Target, a DUF3077 domain-containing protein (possibly a single domain of it): MFEKRSQPPSTFEVAATMAAIESLHGTLSMARALVVTGRAIDLAGLDREAARLCAAVACLPGDSGRALLDPLQTLTREVDLLTGCMPRP

Starting binder, a nanobody (VHH): EVQLVESGGGLVQAGGFLRLSCELRGSPFFLYTMAWFRQAPGKEREFVAGMGSSGFTAEFVKGRFTISRDNAKSTVYLQMSSLKPEDTAIYFCARGLLGLSVRRYDEVAYWGRGTQVTVSS

Co-folded model of the target and the binder:
């Protein structure tokens, strides 16, 4: 019986992506707090940051991005919560 | 509230074609990989096709199904051609996590209700 062979991730690339996820999560959490209290935020900048992160994750080799499942679930929830707090376009 | 609204299923003869649609509401569509899975009676739900920046398909539908997206309409499409009776299943739209491709059940963040596709001999 053969286990699925996992591709070892580049420790540097996965670690750098993890740090970017944590940074964006903190930024989005702060942005949501500002929106809830009625303050303005730079949505276009946040969209660009999120898109850059998505590209970075997509460029990770093989299945190495699966090491980021839990942090990405947390980040995705924050994106959806912030979207739900925003006024209609 | 994130919603996936599927349409386009139905009954078709073998060799025919159908186009499935799925609109994502309440979420920034352009950020996510969208995908189609299917489940035949008595079988496990299986990956059919995904659409991030480009489309990718399972081998069993290669050359027969094409996936595409329209970001302006927040909609992903599955164009199904050369349909076979074994393609009969409930087809589910799925939205992924930020950045990750969607090929496996645990990579899906939200599921649609499903749309029935029935291919008769």
């Amino acid at each position: 019986m053969f286990e699925k062979r996992s591709q070892p991730p580049s420790t540097f690339e996965v670690a750098a992506t993890m740090a970017a996820i944590e940074s964006l999560h903190g930024t989005l959490s702060m942005a949501r707090a500002l929106v809830v209290t009625g303050r303005a935020i730079d949505l276009a900048g946040l969209d660009r940051e999120a898109a850059r992160l998505c590209a970075a994750v997509a460029c990770l080799p093989g299945d190495s991005g699966r090491a980021l499942l839990d942090p990405l679930q947390t980040l995705t929830r924050e994106v959806d919560l912030l979207t739900g707090c925003m006024p209609r376009p | 509230e994130v919603q996936l609204v599927e349409s386009g299923g139905g009954l078709v003869q073998a060799g025919g074609f159908l186009r499935l649609s799925c609109e994502l509401r309440g979420s920034p569509f352009f950020l996510y990989t969208m995908a189609w899975f299917r489940q035949a009676p008595g079988k496990e739900r299986e990956f059919v096709a995904g659409m991030g920046s480009s489309g990718f398909t399972a081998e069993f539908v290669k050359g027969r199904f094409t996936i595409s997206r329209d970001n302006a309409k927040s909609t992903v499409y599955l164009q199904m051609s050369s349909l076979k009776p074994e393609d009969t299943a409930i087809y589910f739209c799925a939205r992924g996590l930020l950045g990750l491709s969607v090929r496996r059940y645990d990579e899906v963040a939200y599921w649609g209700r499903g749309t029935q596709v029935t291919v008769s001999s």

The site was largely helical. Its nonpolar portion included target Ala50, Cys54, Val57, Leu69, Leu72, Leu75 and Val79, accompanied by polar Gln73 and Thr76 and charged Asp47, Arg66 and Asp80. The binder met it mainly through CDR1 and CDR3. Residues were numbered sequentially along each chain, not by an antibody scheme. Structures and binding changes alike were computed, not measured in the lab. The starting binder served as the first lead.

The first candidate was P28V+Y32M. In CDR1, Pro28 had rested on target Val79, while Tyr32 lay against target Thr76 and hydrogen-bonded to Asp80. According to the prediction, this variant bound far worse than the current lead. No reliable binding pose emerged. Replacing both rings may have loosened the loop and its fit against the helix.

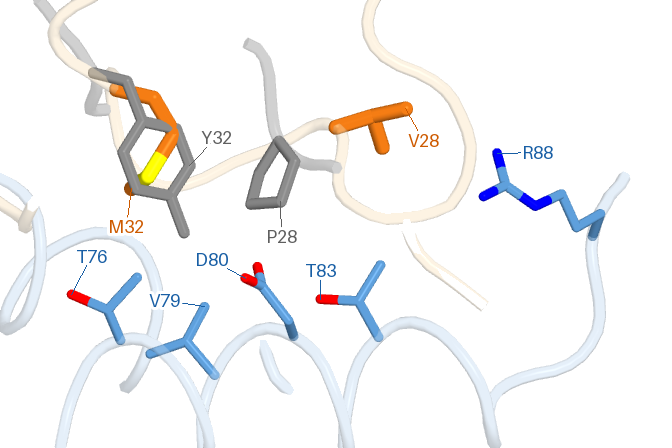
P28V+Y32M near target Thr76, Val79 and Asp80, with old side chains in gray, new ones in orange and target residues in blue. Each close-up shows one of several predicted models, with close polar atoms joined by dashes; a bond that most other predictions lack is treated as absent in the text.

R95L+L97Q altered CDR3, where Arg95 had formed a salt bridge with target Asp80 and Leu97 had contacted target Leu72, Gln73 and Thr76. Predicted binding was greatly diminished. The binder could not be placed with confidence, perhaps because it had surrendered both a charge pair and a nonpolar contact.

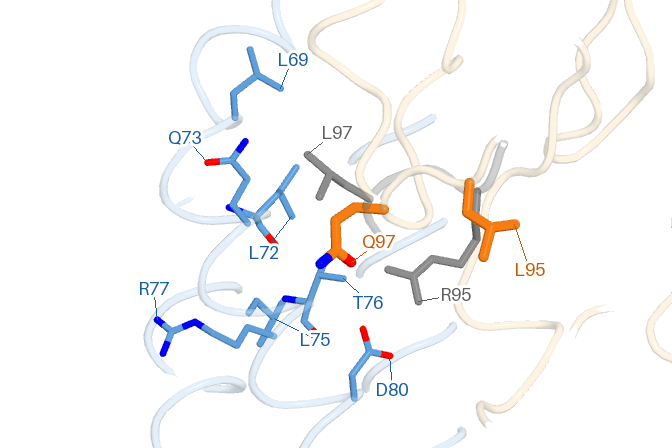
R95L+L97Q overlaid on the lead's pose, near target Leu72, Gln73, Thr76 and Asp80.

In R95H+G99R, the same salt-bridging arginine was replaced along with CDR3 Gly99, which had grazed target Cys54, Val57 and Ala58. The computed outcome was a steep decline. The pose was again uncertain. Histidine, shorter and mostly neutral, would be a poor stand-in for Arg95, and Arg99 may have crowded a nonpolar patch.

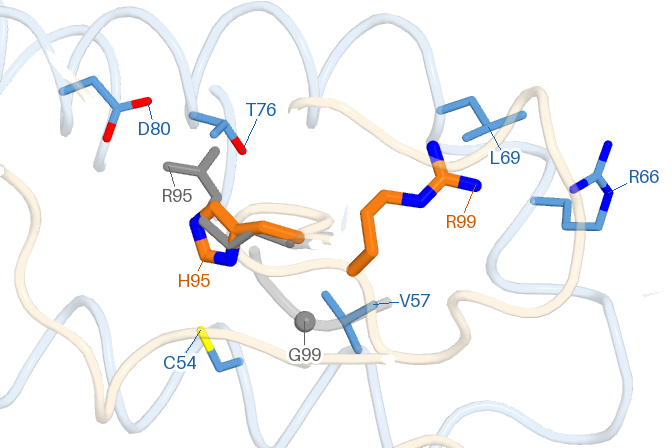
R95H+G99R overlaid on the lead's pose, near target Cys54, Val57 and Asp80.

L97I+L100P changed two CDR3 leucines: Leu97, on target Leu72, Gln73 and Thr76, and Leu100, on target Val57, Gly65, Leu69 and Leu72. The variant was predicted to bind much like the current lead, which was retained. Ile97 kept target Gln73 and Thr76, whereas Pro100 only brushed the surface, and the salt bridge from binder Glu107 to target Arg66 disappeared. These losses did not explain the steady result.

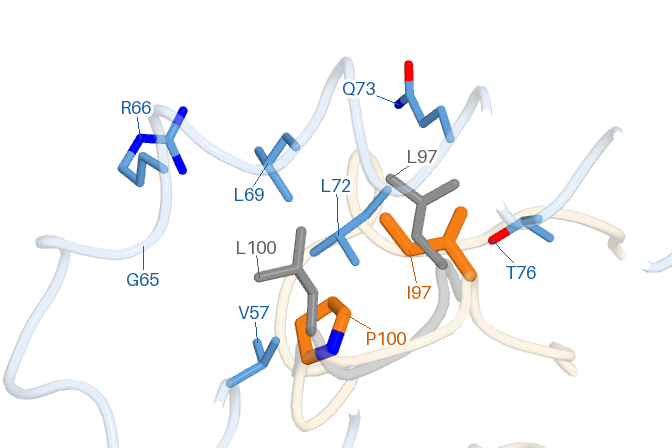
L97I+L100P near target Val57, Leu69, Leu72, Gln73 and Thr76.

P28L+R104G replaced Pro28, the contact with target Val79, and CDR3 Arg104, which had leaned on target Arg66 despite their like charges. Modelled binding was strongly diminished. Leu28 only skimmed target Asp47 and Thr83, Gly104 had no lasting contact, and binder Ser27 lost its hydrogen bond to target Asp80. Any relief of repulsion was apparently outweighed by poorer seating of the loops.

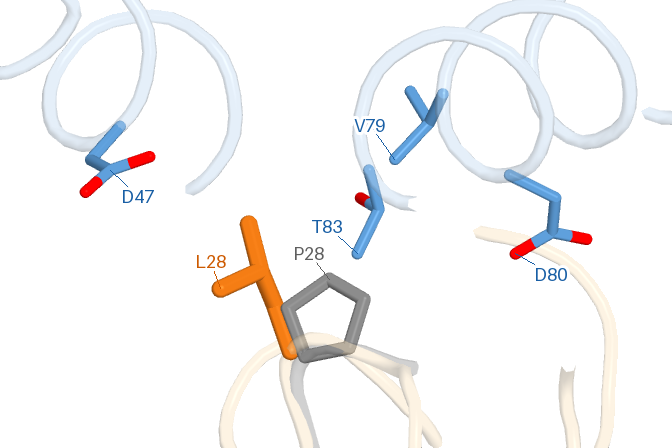
P28L near target Asp47, Val79, Asp80 and Thr83.

Y32F+F56Y removed the hydroxyl from Tyr32, the partner of target Thr76 and Asp80, and added one to CDR2 Phe56, which had no regular target contact. The predicted outcome was an improvement, and this candidate became the current lead. Phe32 stayed on target Thr76, Tyr56 remained unengaged, and binder Arg104 gained a salt bridge with target Asp63. The hydrogen bond at position 32 thus appeared dispensable, although neither change could be credited alone.

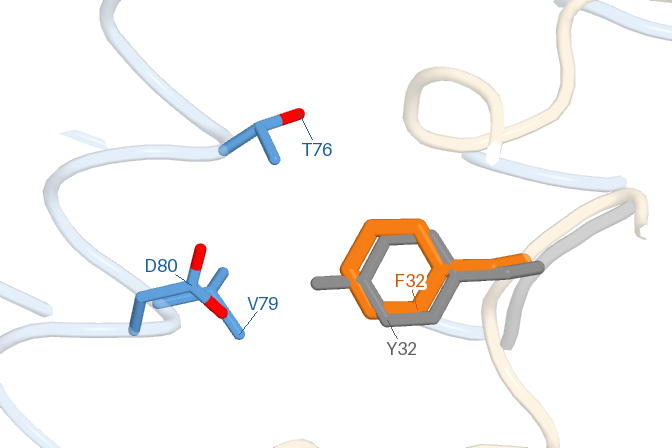
Y32F near target Thr76, Val79 and Asp80.

F32N+L100V exchanged the ring on target Thr76 and shortened the leucine spanning target Val57, Gly65, Leu69 and Leu72. According to the prediction, it bound far worse than the current lead. Asn32 made no steady contact, Val100 was only marginally engaged, and the pose shifted. Since proline had been tolerated at 100, loss of the ring was the likelier cause.

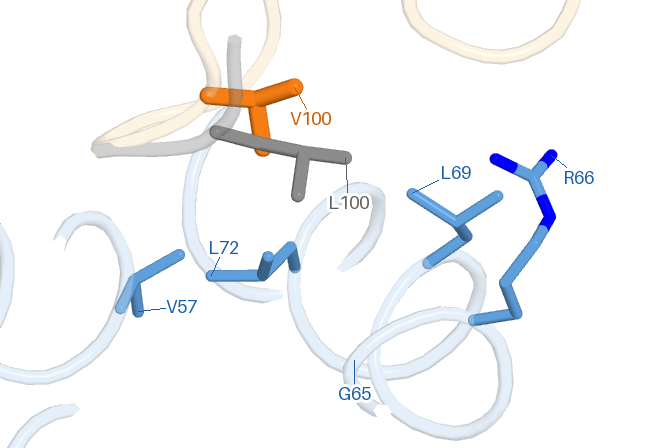
L100V near target Val57, Gly65, Leu69 and Leu72.

L97V+G99V placed valines at Leu97, then contacting target Leu69, Leu72, Gln73 and Thr76, and at Gly99, beside target Cys54, Val57 and Ala58. Computed binding was sharply reduced. No dependable pose was found. A branched residue at 99 may have lacked room or prevented a backbone turn available to glycine.

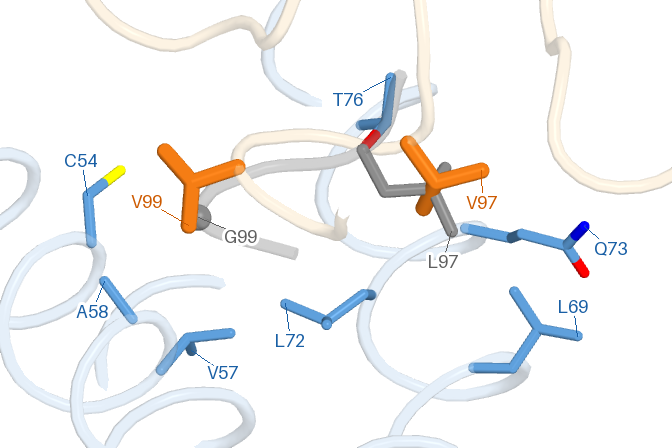
L97V+G99V near target Cys54, Val57, Ala58 and Leu72.

P28L+L98T changed Pro28, then on target Val79 and Thr83, and CDR3 Leu98, on target Cys54 and Leu75. The modelled outcome was a large decline. Leu28 retained target Val79, and Thr98 retained target Leu75 with a backbone hydrogen bond to Thr76. However, neither Thr98 nor binder Leu31 reached target Cys54, and binder Phe32 slid from target Thr76 to Val79. Either a displaced CDR1 or added polarity at 98 could have been responsible.

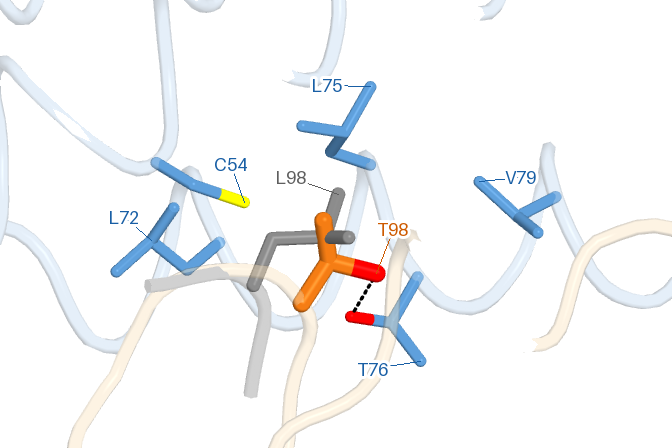
L98T near target Cys54, Leu75 and Thr76.

L98P+S101D replaced the same leucine on target Cys54 and Leu75, together with CDR3 Ser101, which had no persistent contact. The variant was predicted to bind better and became the current lead. Pro98 settled on target Leu72, and Asp101 stayed free of the target. Binder Leu31 gained target Val79, while binder Leu97 lost target Thr76. Proline may have stiffened the loop favorably while keeping it nonpolar, but its effect was not separated from that of Asp101.

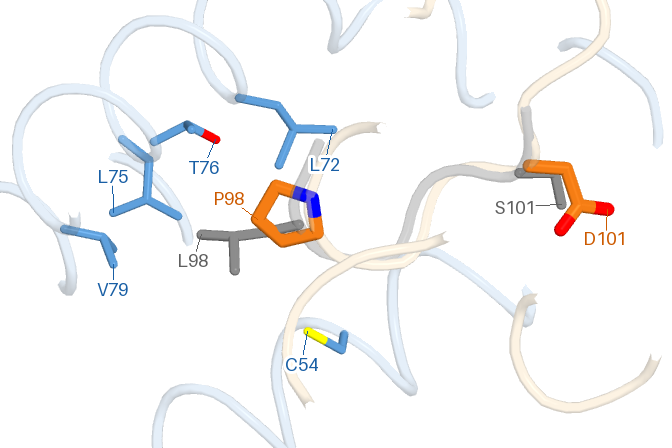
L98P+S101D near target Cys54, Leu72 and Leu75.

L31F+F32I altered adjacent CDR1 residues, Leu31 having covered target Ala50, Cys54 and Val79, and Phe32 target Thr76. Predicted binding was diminished. Phe31 kept only target Ala50, Ile32 lost steady contact, and new hydrogen bonds from CDR3 did not compensate. Side-chain shape evidently mattered here in addition to hydrophobicity.

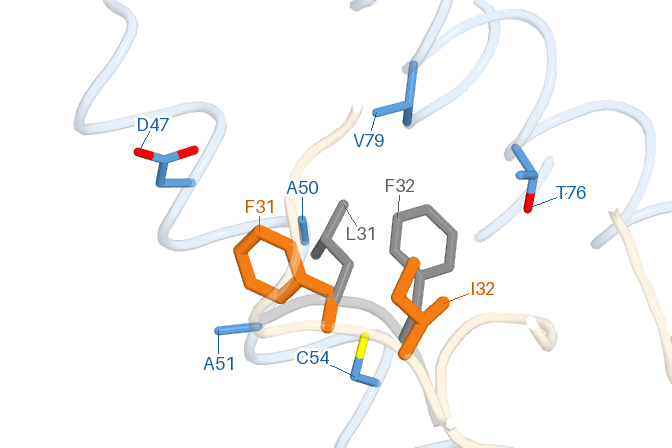
L31F+F32I near target Ala50, Cys54, Thr76 and Val79.

P28I+F30R also changed CDR1, where Pro28 had touched target Val79 and Phe30 target Asp47. The computed outcome was a marked decline. Neither new residue held onto the target, so the charge pair that Arg30 might have made with target Asp47 did not form. Binder Ser27 also lost target Asp80, suggesting a disturbed loop.

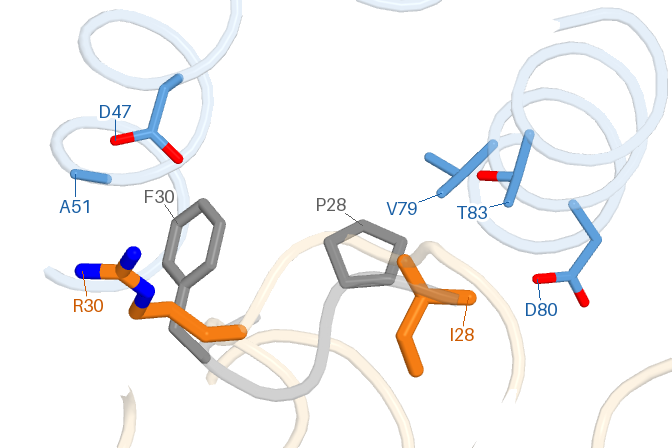
P28I+F30R near target Asp47, Val79 and Asp80.

F32G+L97V removed the ring on target Thr76 and trimmed the leucine on target Leu69, Leu72 and Gln73. According to the prediction, it bound far worse than the current lead. Val97 preserved those contacts, but Gly32 had none, and the salt bridge from binder Arg95 to target Asp80 was lost. The ring may therefore have helped to position neighboring parts of the interface.

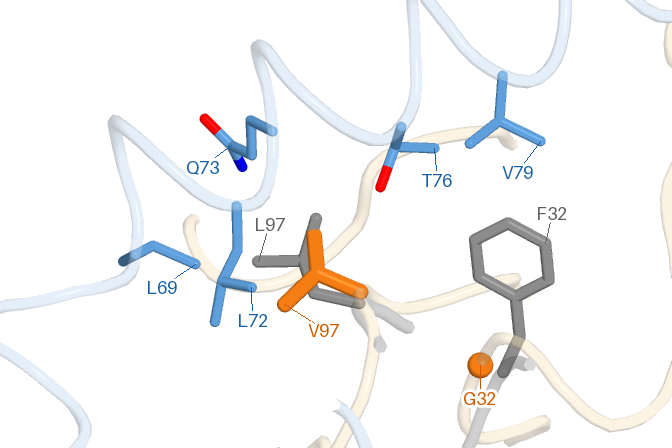
F32G+L97V near target Leu69, Leu72, Gln73 and Thr76.

P98K+D101S replaced the proline on target Leu72 and returned the non-contacting Asp101 to serine. Modelled binding was greatly weakened. The candidate had no well-defined pose. Because earlier leads had carried Ser101, the more probable cause was lysine's charge against a nonpolar surface.

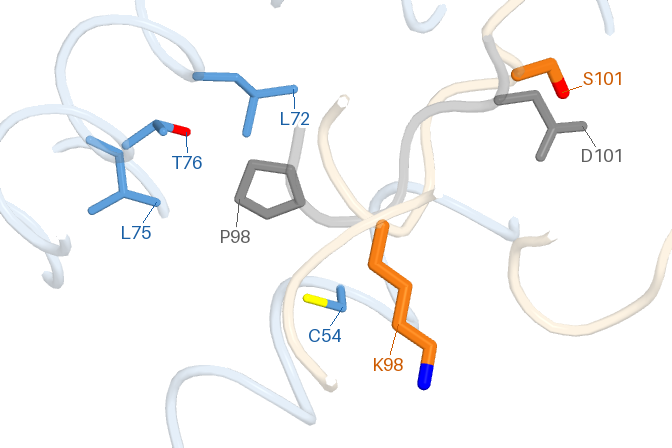
P98K+D101S overlaid on the lead's pose, near target Cys54, Leu72 and Leu75.

S27I+R95Y changed two partners of target Asp80, the hydrogen-bonding Ser27 in CDR1 and the salt-bridging Arg95 in CDR3. The predicted outcome was a severe decline. No trustworthy complex was obtained. Isoleucine has no hydroxyl and tyrosine no positive charge, so the target carboxylate was probably left poorly satisfied.

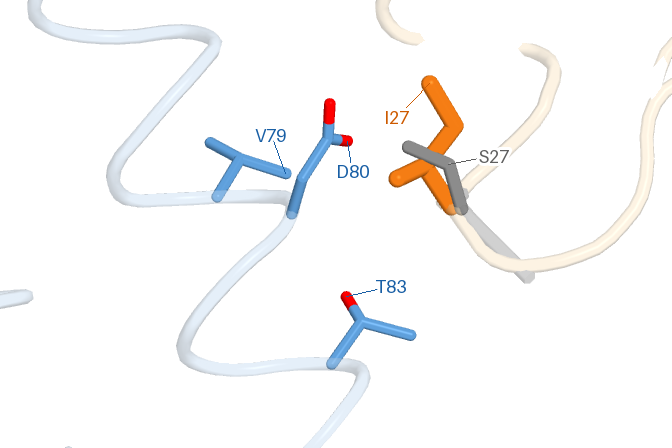
S27I overlaid on the lead's pose, near target Val79, Asp80 and Thr83.

F32R+L97R introduced arginines for Phe32, on target Thr76, and Leu97, on target Leu69, Leu72 and Gln73. The variant was predicted to bind far worse than the current lead. Its placement was unresolved, plausibly because burying two charges against these uncharged residues was costly.

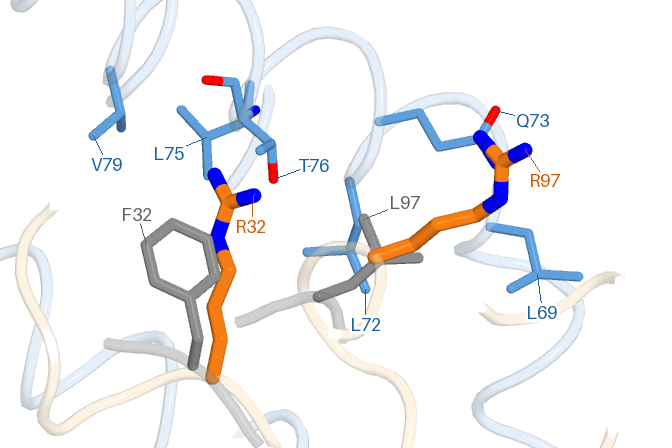
F32R+L97R overlaid on the lead's pose, near target Leu69, Leu72, Gln73 and Thr76.

Y105E+Y110N replaced two CDR3 tyrosines, neither of which had consistently touched the target. Computed binding was enhanced, and this candidate became the current lead. Glu105 and Asn110 made no steady contacts either, so the contacts did not account for the gain. An effect on loop conformation, or longer-range attraction between Glu105 and target Arg66, remained conjectural.

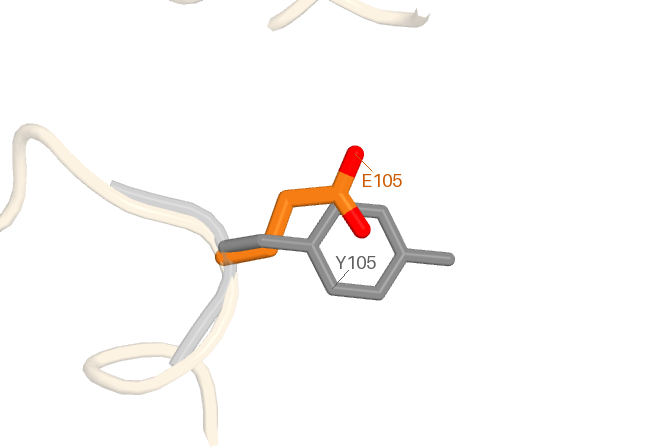
Y105E, with no target residue near enough to be drawn.

L97Y+L100R enlarged Leu97, on target Leu69, Leu72 and Gln73, and put a charge at Leu100, on target Val57, Gly65, Leu69 and Leu72. The modelled outcome was essentially no change, and the lead was kept. Tyr97 retained its predecessor's contacts and added target Thr76. Arg100 lay on target Leu69 and hydrogen-bonded to the backbone of Gly62 and Gly65, but approached the like-charged target Arg66. Binder Arg104 lost target Asp63 and Arg66. Gains and losses may have cancelled.

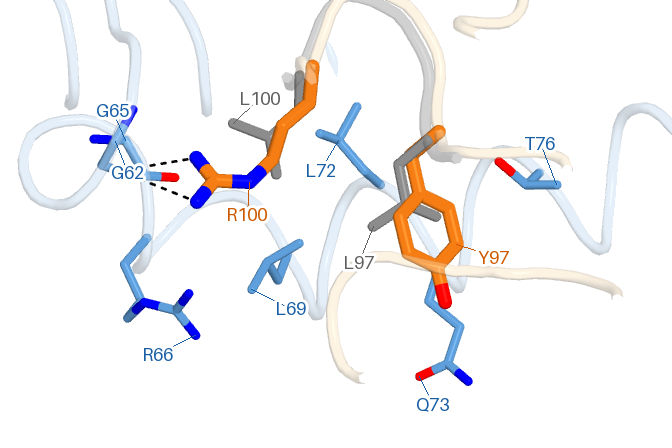
L97Y+L100R near target Gly62, Gly65, Arg66, Leu69 and Thr76.

F30L+G99Q changed Phe30, on target Asp47, and Gly99, in light contact with target Cys54, Val57 and Ala58. According to the prediction, it bound far worse than the current lead. Leu30 disengaged, and although Gln99 pressed against target Cys54 and Val57, binder Leu31 lost target Ala50 and binder Leu100 lost target Leu69. The added side chain at 99 may have wedged the surfaces apart.

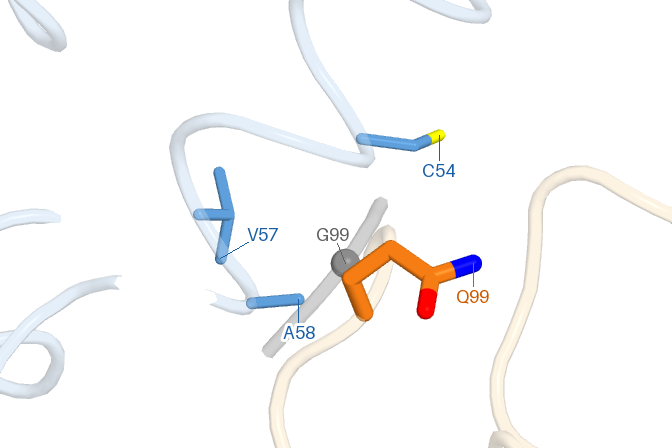
G99Q near target Cys54, Val57 and Ala58.

The best design overall carried Y32F+F56Y+L98P+S101D+Y105E+Y110N. It had a confidently modelled interface and was predicted to bind far better than the starting binder.

Final sequence: EVQLVESGGGLVQAGGFLRLSCELRGSPFFLFTMAWFRQAPGKEREFVAGMGSSGYTAEFVKGRFTISRDNAKSTVYLQMSSLKPEDTAIYFCARGLPGLDVRREDEVANWGRGTQVTVSS

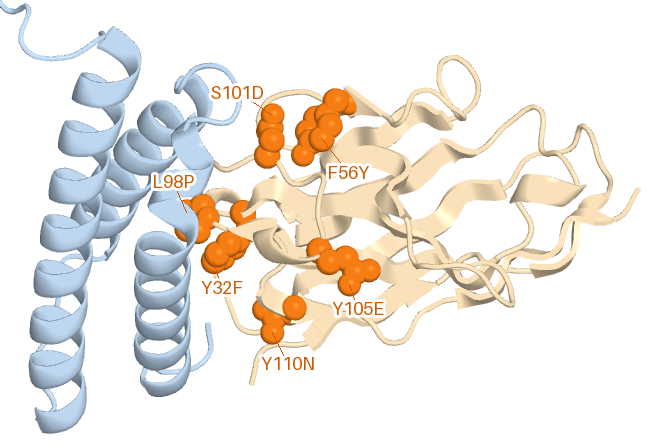
The whole final complex, with the target in pale blue, the binder in pale orange and side chains differing from the start as orange spheres.

Because changes were made in pairs, preferences at single positions remained inferences. The predictions favored a binder that met target Asp80 with Arg95 and Ser27, laid an aromatic ring at 32 on target Thr76, and kept Pro28, Phe30 and Leu31 on the surface formed by target Asp47, Ala50, Cys54 and Val79. In CDR3, they favored a sizeable uncharged residue at 97 (leucine, isoleucine or tyrosine), nonpolar proline or leucine at 98, and glycine at 99. Leu100 covered target Val57, Leu69 and Leu72, although this position also accommodated proline and arginine. Binder Asp106 and Glu107 paired with target Arg66, and binder Arg104 with target Asp63, while acidic or polar residues at the non-contacting positions 101, 105 and 110 accompanied predicted gains. The changes the predictions argued against were replacing Arg95, Pro28 or Phe30, removing the aromatic ring at 32, adding a side chain at 99, and placing positive charge at 97 or 98 against the target's leucines.